Mutating a nanobody against a bacterial DUF5069 domain-containing protein

Target, a DUF5069 domain-containing protein: MVGDLEWVARMSDKARAQANGTIGEYIYPCPADKRCLEALELDPEAFKAIAVAAHGDDDLLHAVKSASPAIREGRHEFSTARK

Starting nanobody, numbered sequentially along its chain: QVQLVESGGGLVQPGGSLRLSCAASGSSFIIIGMGWYRQAPGKQRELVAHIYSSGYTRYADSVKGRFTISRDNAKNTVYLQMNSLKPEDTAVYYCNEESLRVYPSSGGVYEYETSWGQGTQVTVSS

Computed backbone of the complex, before any changes:
Amino acid sequence: MVGDLEWVARMSDKARAQANGTIGEYIYPCPADKRCLEALELDPEAFKAIAVAAHGDDDLLHAVKSASPAIREGRHEFSTARK
Amino acid sequence: QVQLVESGGGLVQPGGSLRLSCAASGSSFIIIGMGWYRQAPGKQRELVAHIYSSGYTRYADSVKGRFTISRDNAKNTVYLQMNSLKPEDTAVYYCNEESLRVYPSSGGVYEYETSWGQGTQVTVSS
Repeated sequence: MVGDLEWVARMSDKARAQANGTIGEYIYPCPADKRCLEALELDPEAFKAIAVAAHGDDDLLHAVKSASPAIREGRHEFSTARK
Repeated sequence: QVQLVESGGGLVQPGGSLRLSCAASGSSFIIIGMGWYRQAPGKQRELVAHIYSSGYTRYADSVKGRFTISRDNAKNTVYLQMNSLKPEDTAVYYCNEESLRVYPSSGGVYEYETSWGQGTQVTVSS
């Protein structure tokens, strides 16, 4: 099991790879990605746009927190570790 | 398209204070973060302070402890409180924002956009 932050970082790698045509056999959004995005209340295409623009994991983290209605309104909180 | 309206610049003496404001407006966008850059004559534009909509802040080392960035999400407005101003703070201050633009009629296309204000002059002079 990985925390939300680790999963978001992995998901961003896949989203960027899909955007530039290098994703290969990996799938974005896979079933686990969809569950993560549903918890964040983010459209997969919105997340991909953020991932492409972000510079490093800190920027990605704070941009996702800023875009996520769930986080902004307190329905979800990022985990930095396994629960 | 996001429009930025800046205010609050001016002339102050060393040790004085100013408060800059920048309001973002427009339709079909989600603000990711807003902040301030500055450019003095003959120098490159540099980051002063940035605040994400999440509340996380970043500051240039030269202004830490003197400047405070804050935001009012309801008004899509960012403020920069500048205290203990020094002559080297003299510059044109530019509001900056980053947002997701949504195009619902195009099947939900998203674009990550950056916008800049027109700039406001801050002059710190004895």

None of these binders has been made or assayed, so every structure and outcome is a prediction.

1. The nanobody mutations I30K/S53G/L100Q decrease predicted affinity relative to the starting design, which remains the current lead. In the lead, S53 rests against target S66 and forms a backbone hydrogen bond with it, L100 covers target A67, and I30 grazes target A67 and R72. The mutant cannot be placed reliably, but polar glutamine may be a poor partner for alanine's methyl group.

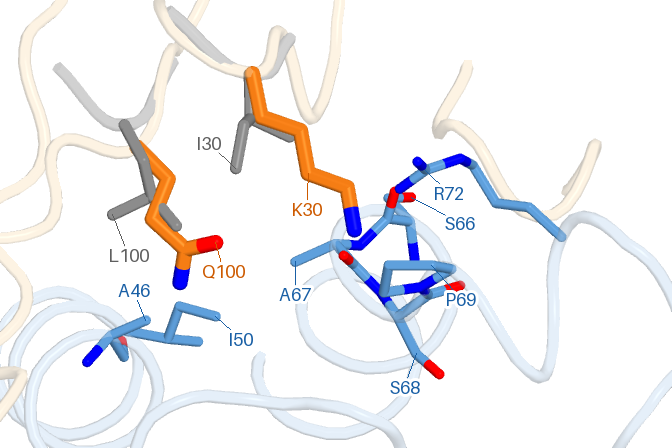
L100Q/I30K overlaid on the lead's pose near target A67 and R72, with old side chains gray, new ones orange and target residues blue. In every panel, a dashed line is a polar contact in that particular model; the description keeps to bonds found in a majority of the models.

2. Predicted affinity decreases with I31L/Y52H/S53D/Y56R. Both original tyrosines lie against target H62, and Y52 also meets target A63. Exchanging them for a smaller ring and a flexible cation could weaken the packing around the histidine, although no dependable pose confirms this.

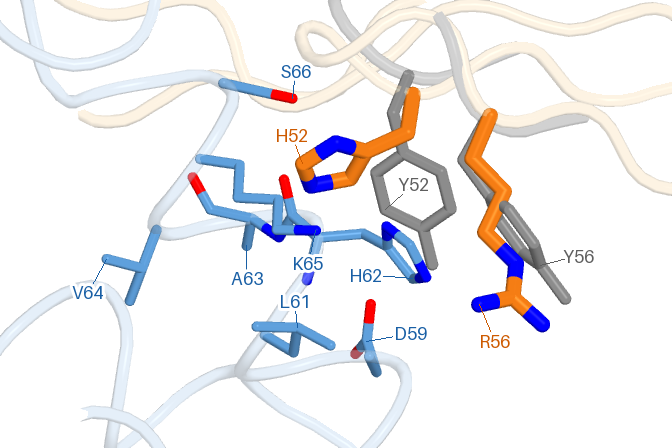
Y52H/Y56R on the lead's pose, beside target H62 and A63.

3. S53L/Y56R/L100G/Y110G decreases predicted affinity. The glycines remove side chains that cover target A67 and A46, while leucine adds bulk where S53 meets target S66. The mutant's placement is uncertain, so lost packing and a floppier CDR3 loop are only possible causes.

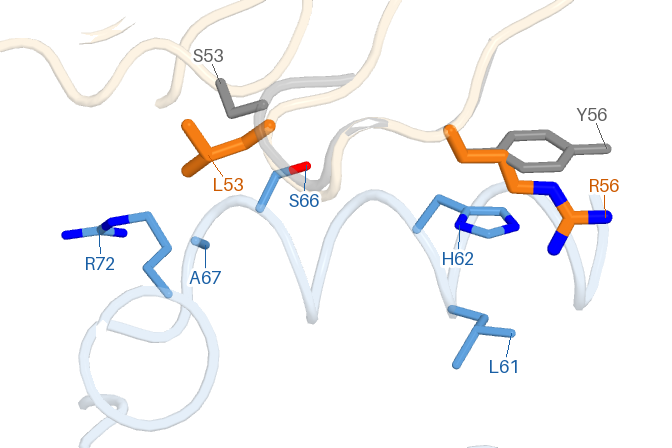
S53L/Y56R on the lead's pose, near target H62 and S66.

4. With I32L/S54N/Y112L, predicted affinity decreases. In the lead, I32 of CDR1 sits on target A63 and A67, S54 makes a backbone hydrogen bond to target S66, and Y112 covers target I50 and A53. No clear pose emerges. Leucine is hydrophobic too, so the difficulty may lie in shape.

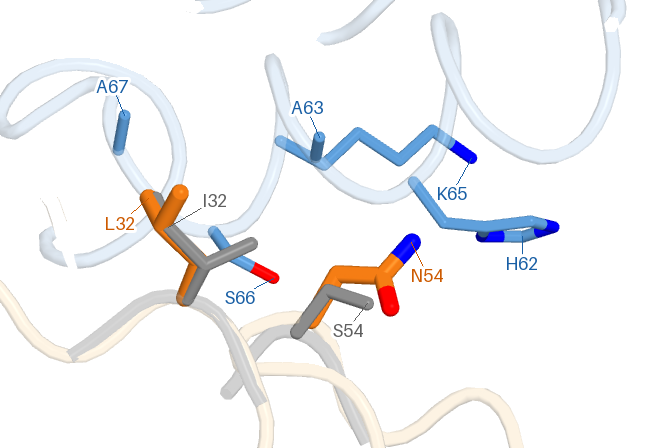
I32L/S54N on the lead's pose, by target A63, S66 and A67.

5. I31N/Y52D/L100V brings a decrease in predicted affinity. I31 only brushes target S66, but the other mutations remove the ring against target H62 and A63 and shorten the side chain reaching target A67. Reduced nonpolar contact is a reasonable guess, with the binding geometry unresolved.

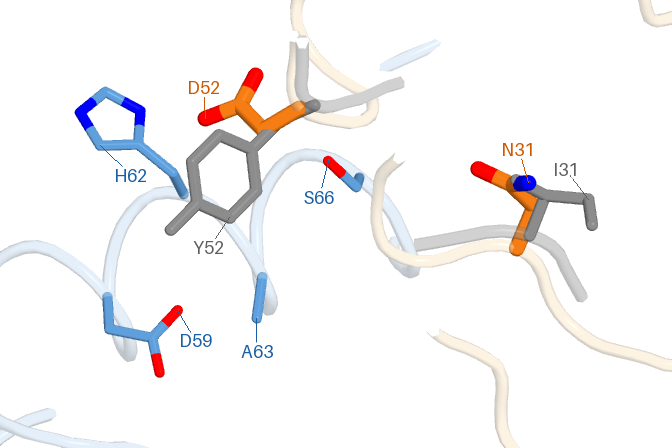
Y52D/I31N on the lead's pose, near target H62, A63 and S66.

6. For Y52W/S54R, predicted affinity decreases. Both mutations enlarge CDR2 residues facing the target helix that carries H62 and S66. They might crowd this close approach, though the model offers no trustworthy arrangement to inspect.

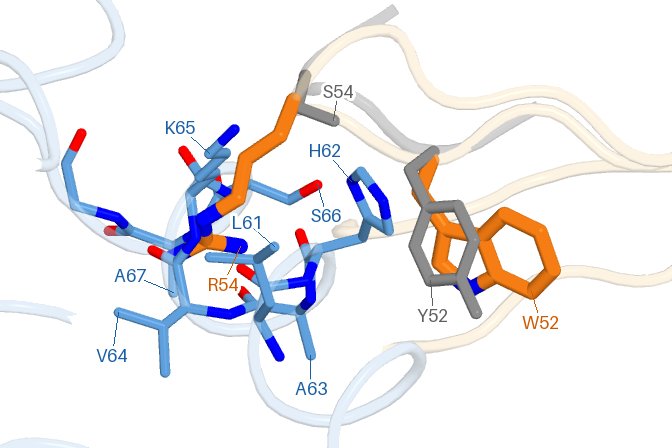
S54R/Y52W on the lead's pose, along target residues L61 to S68.

7. The pair I31T/S53N decreases predicted affinity. Both positions border target S66, I31 loosely and S53 closely. The new side chains could in principle hydrogen-bond to a serine, but no convincing pose results, and the contacts leave the loss unexplained.

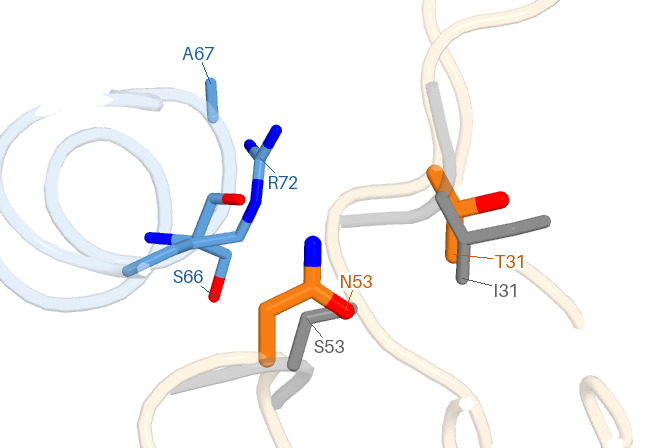
S53N/I31T on the lead's pose, with target S66, A67 and R72.

8. Y52F/S54N/Y110H/Y112L leaves predicted affinity about the same, and the current lead is kept. The nanobody docks differently. Position 52 moves from target H62 and A63 to P69, and position 112 from target I50 and A53 to R72. N54 lies against target E41 and L42, hydrogen-bonding to the E41 backbone, while H110 has no stable partner. One set of contacts appears to substitute for another, so the tie says little about how these mutations suit the original site.

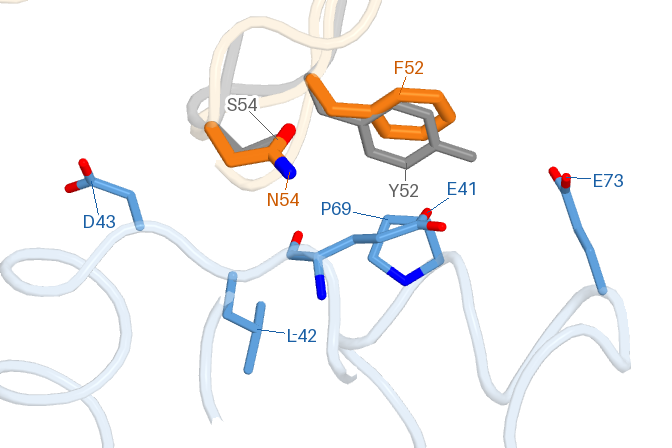
S54N/Y52F near target E41, L42 and P69, with the earlier binder overlaid on the new pose.

9. Predicted affinity decreases for Y52N/S54Y/L100W. The design removes the ring on target H62 and A63 and adds rings beside target S66 and A67. Without a reliable pose, one can only infer that aromatic bulk is not interchangeable between these sites.

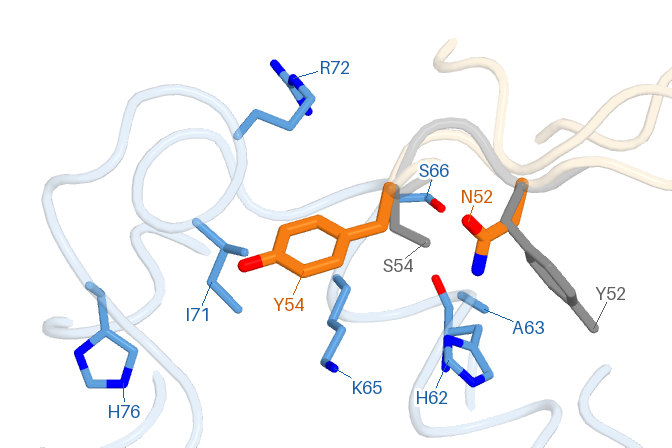
S54Y/Y52N on the lead's pose, near target H62, A63 and S66.

10. Y56V/L100W/Y110Q/Y112F decreases predicted affinity. It alters the packing on target H62 together with the CDR3 contacts to target A67, A46, I50 and A53. Valine may reach too little and tryptophan too far, but the mutant's position is in doubt and no single mutation can be blamed.

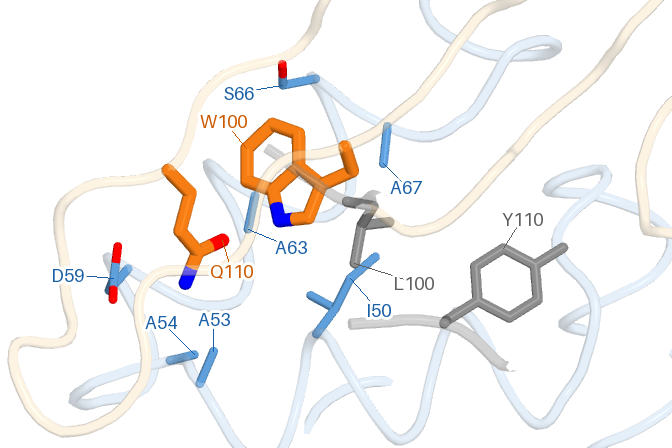
L100W/Y110Q with target I50, A53, A63 and A67.

11. On making I32L/Y52F, predicted affinity decreases. Both original residues touch target A63, and the mutations merely move a methyl branch and remove a hydroxyl, yet the pose becomes uncertain. Design 4 shares I32L, suggesting that isoleucine's shape matters, though neither design isolates it.

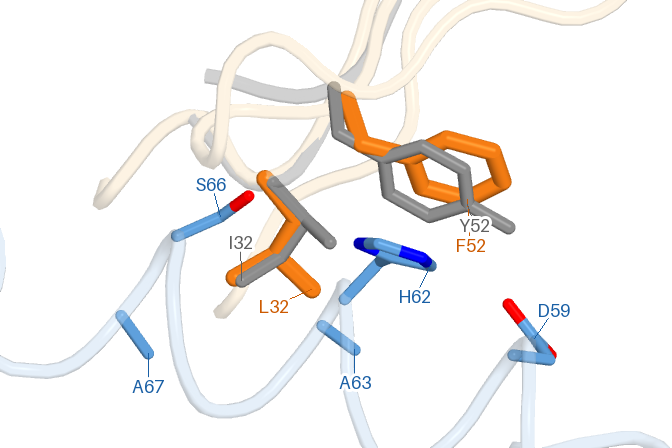
I32L/Y52F on the lead's pose, against target H62, A63 and A67.

12. Y52Q/Y110I/Y112W results in decreased predicted affinity. The replaced tyrosines span both contacted target helices, at H62 and A63 on one and A46, I50 and A53 on the other. Their rings may fit these surfaces better than the replacements, whose contacts cannot be assigned.

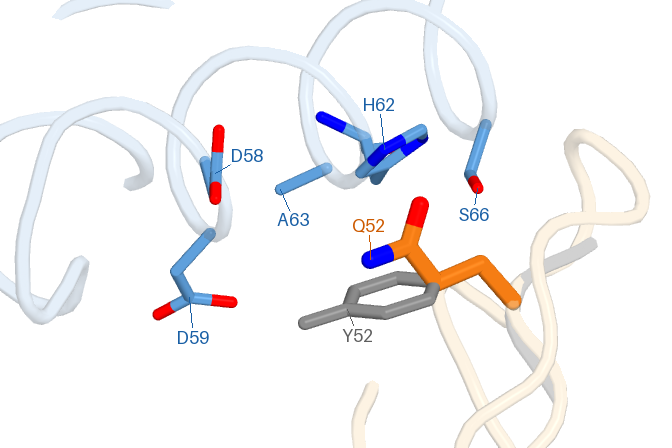
Y52Q on the lead's pose, near target D59, H62 and A63.

13. With I31L/S54D, predicted affinity increases greatly, and this design becomes the current lead. L31 skims target S66 just as isoleucine does. D54 keeps the backbone hydrogen bond to target S66, adds a hydrogen bond to target H62, and nestles against target H62 and K65. Neighboring S53 gains a hydrogen bond to target S66. The contacts point to aspartate as the likelier cause, since a short carboxylate suits a site bordered by histidine and positively charged lysine, but it is not tested alone.

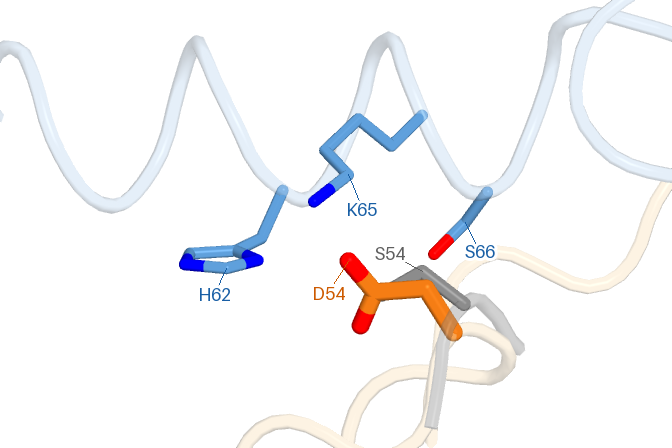
S54D with target H62, K65 and S66.

14. I30Y/D54S sharply decreases predicted affinity against the new lead. Tyrosine replaces an isoleucine that now rests on target A67, and serine removes the carboxylate beside target H62 and K65. No credible pose remains. This fits an important role for D54, although the larger residue at position 30 may contribute.

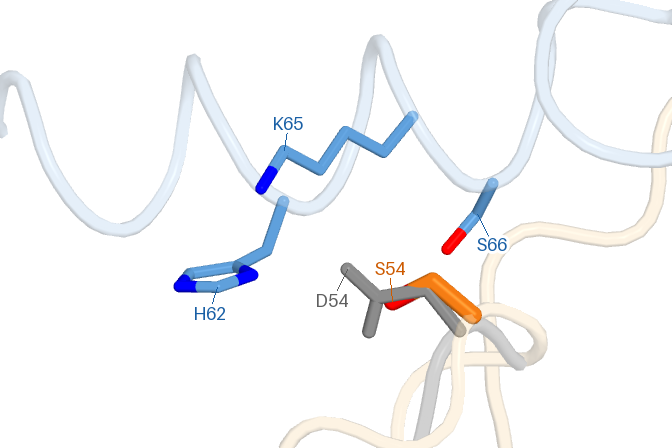
D54S beside target H62, K65 and S66.

15. Predicted affinity decreases with D54S/R58K/E111D/Y112L, so the lead stands. The nanobody shifts, and S54 leaves target H62 and K65 for E41 and L42, much as N54 does in design 8. Position 58 trades its salt bridge with target D59 for one with E73. Position 111, previously unengaged, hydrogen-bonds to target H62, and position 112 moves from target I50 and A53 to S66 and R72. D54 may therefore help hold the lead's orientation.

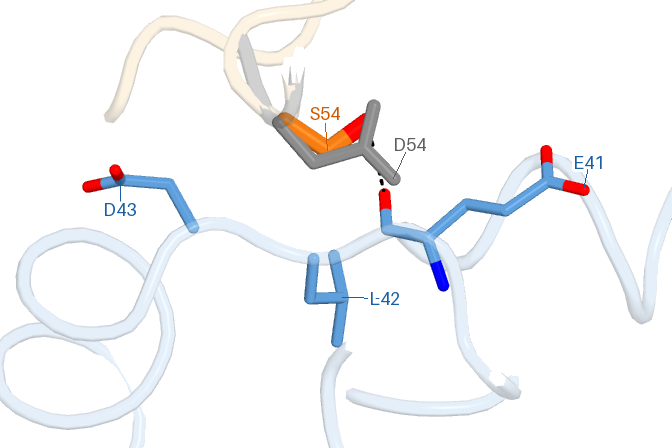
D54S near target E41, L42 and D43, with the earlier binder overlaid on the new pose.

16. F29S/R58N/L100M increases predicted affinity, and all three mutations join the current lead. N58 replaces the salt bridge to target D59 with a hydrogen bond and packing, and also bonds to the backbone of target H55. A compact amide may fit here better than a long cation. Whereas L100 lies on target I50 in the previous lead, flexible M100 reaches target A67. Position 29 has no lasting contact either way. Elsewhere, I32 gains packing on target I50 and S66, I30 moves from target A67 to R72, and I32 and S53 lose their backbone hydrogen bonds to target S66.

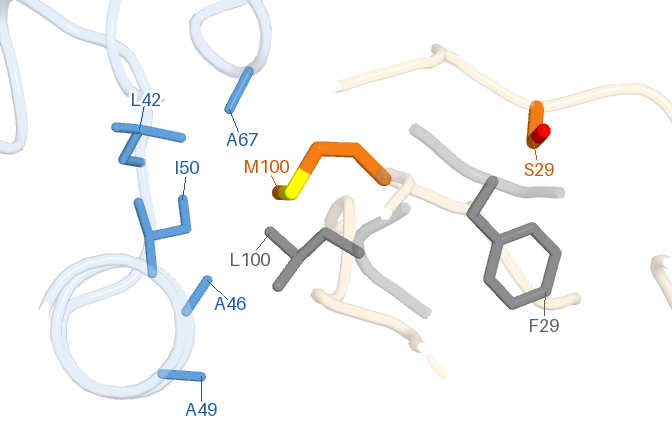
L100M/F29S with target A46, I50 and A67.

17. For G33A/Y52F/G108P/T114N, predicted affinity increases, giving a new lead. F52 keeps the ring's packing on target D59, H62 and A63 but loses tyrosine's hydrogen bond to D59. Binder H50 now bonds to that aspartate and releases target H55, while binder Y56 loses its contact with target D59. The hydroxyl thus seems dispensable here, although Y52F brings no gain alongside the other mutations of designs 8 and 11. Positions 33, 108 and 114 make no persistent target contact before or after. Replacing glycines might stiffen the loops, but the contacts do not settle the cause.

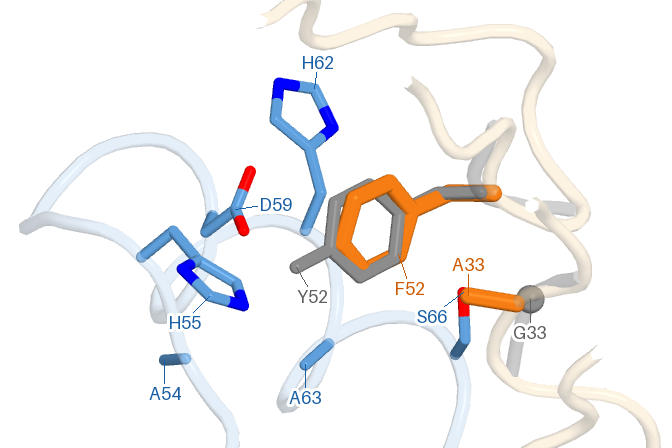
Y52F/G33A with target H55, D59, H62 and A63.

Design 17 is the best overall, with a confidently modelled interface and a large increase in predicted affinity over the start. It carries F29S/I31L/G33A/Y52F/S54D/R58N/L100M/G108P/T114N.

Final sequence: QVQLVESGGGLVQPGGSLRLSCAASGSSSILIAMGWYRQAPGKQRELVAHIFSDGYTNYADSVKGRFTISRDNAKNTVYLQMNSLKPEDTAVYYCNEESMRVYPSSGPVYEYENSWGQGTQVTVSS

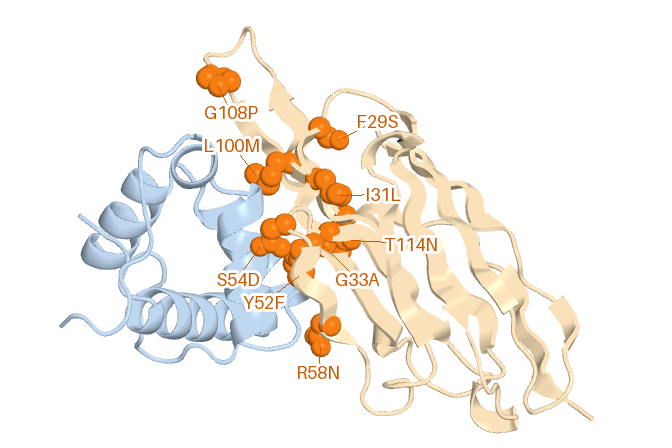
The final complex, with the target pale blue, the binder pale orange and side chains that differ from the start as orange spheres.

The predictions favor a CDR2 that pairs compact polar residues with aromatic rings along the target helix from D58 to A67. The polar set is aspartate at 54 for target H62, serine at 53 for target S66, and asparagine at 58 for target H55 and D59, supported by binder H50. The rings are F52 and Y56, both against target H62. Framework residues Y37 and L47 extend the interface over target H55.

Nonpolar side chains are favored for the rest: I32 on target I50, A63 and A67, M100 on target A67, Y112 on target A46, A49 and I50, and Y110 on target P69. The predictions disfavor combinations that give up D54, put nonaromatic residues at 52 or 56, add bulk at 53, place large residues at 54, swap I32 for leucine or strip the CDR3 packing residues. Because every design changes several positions, each of these preferences is inferred from combinations.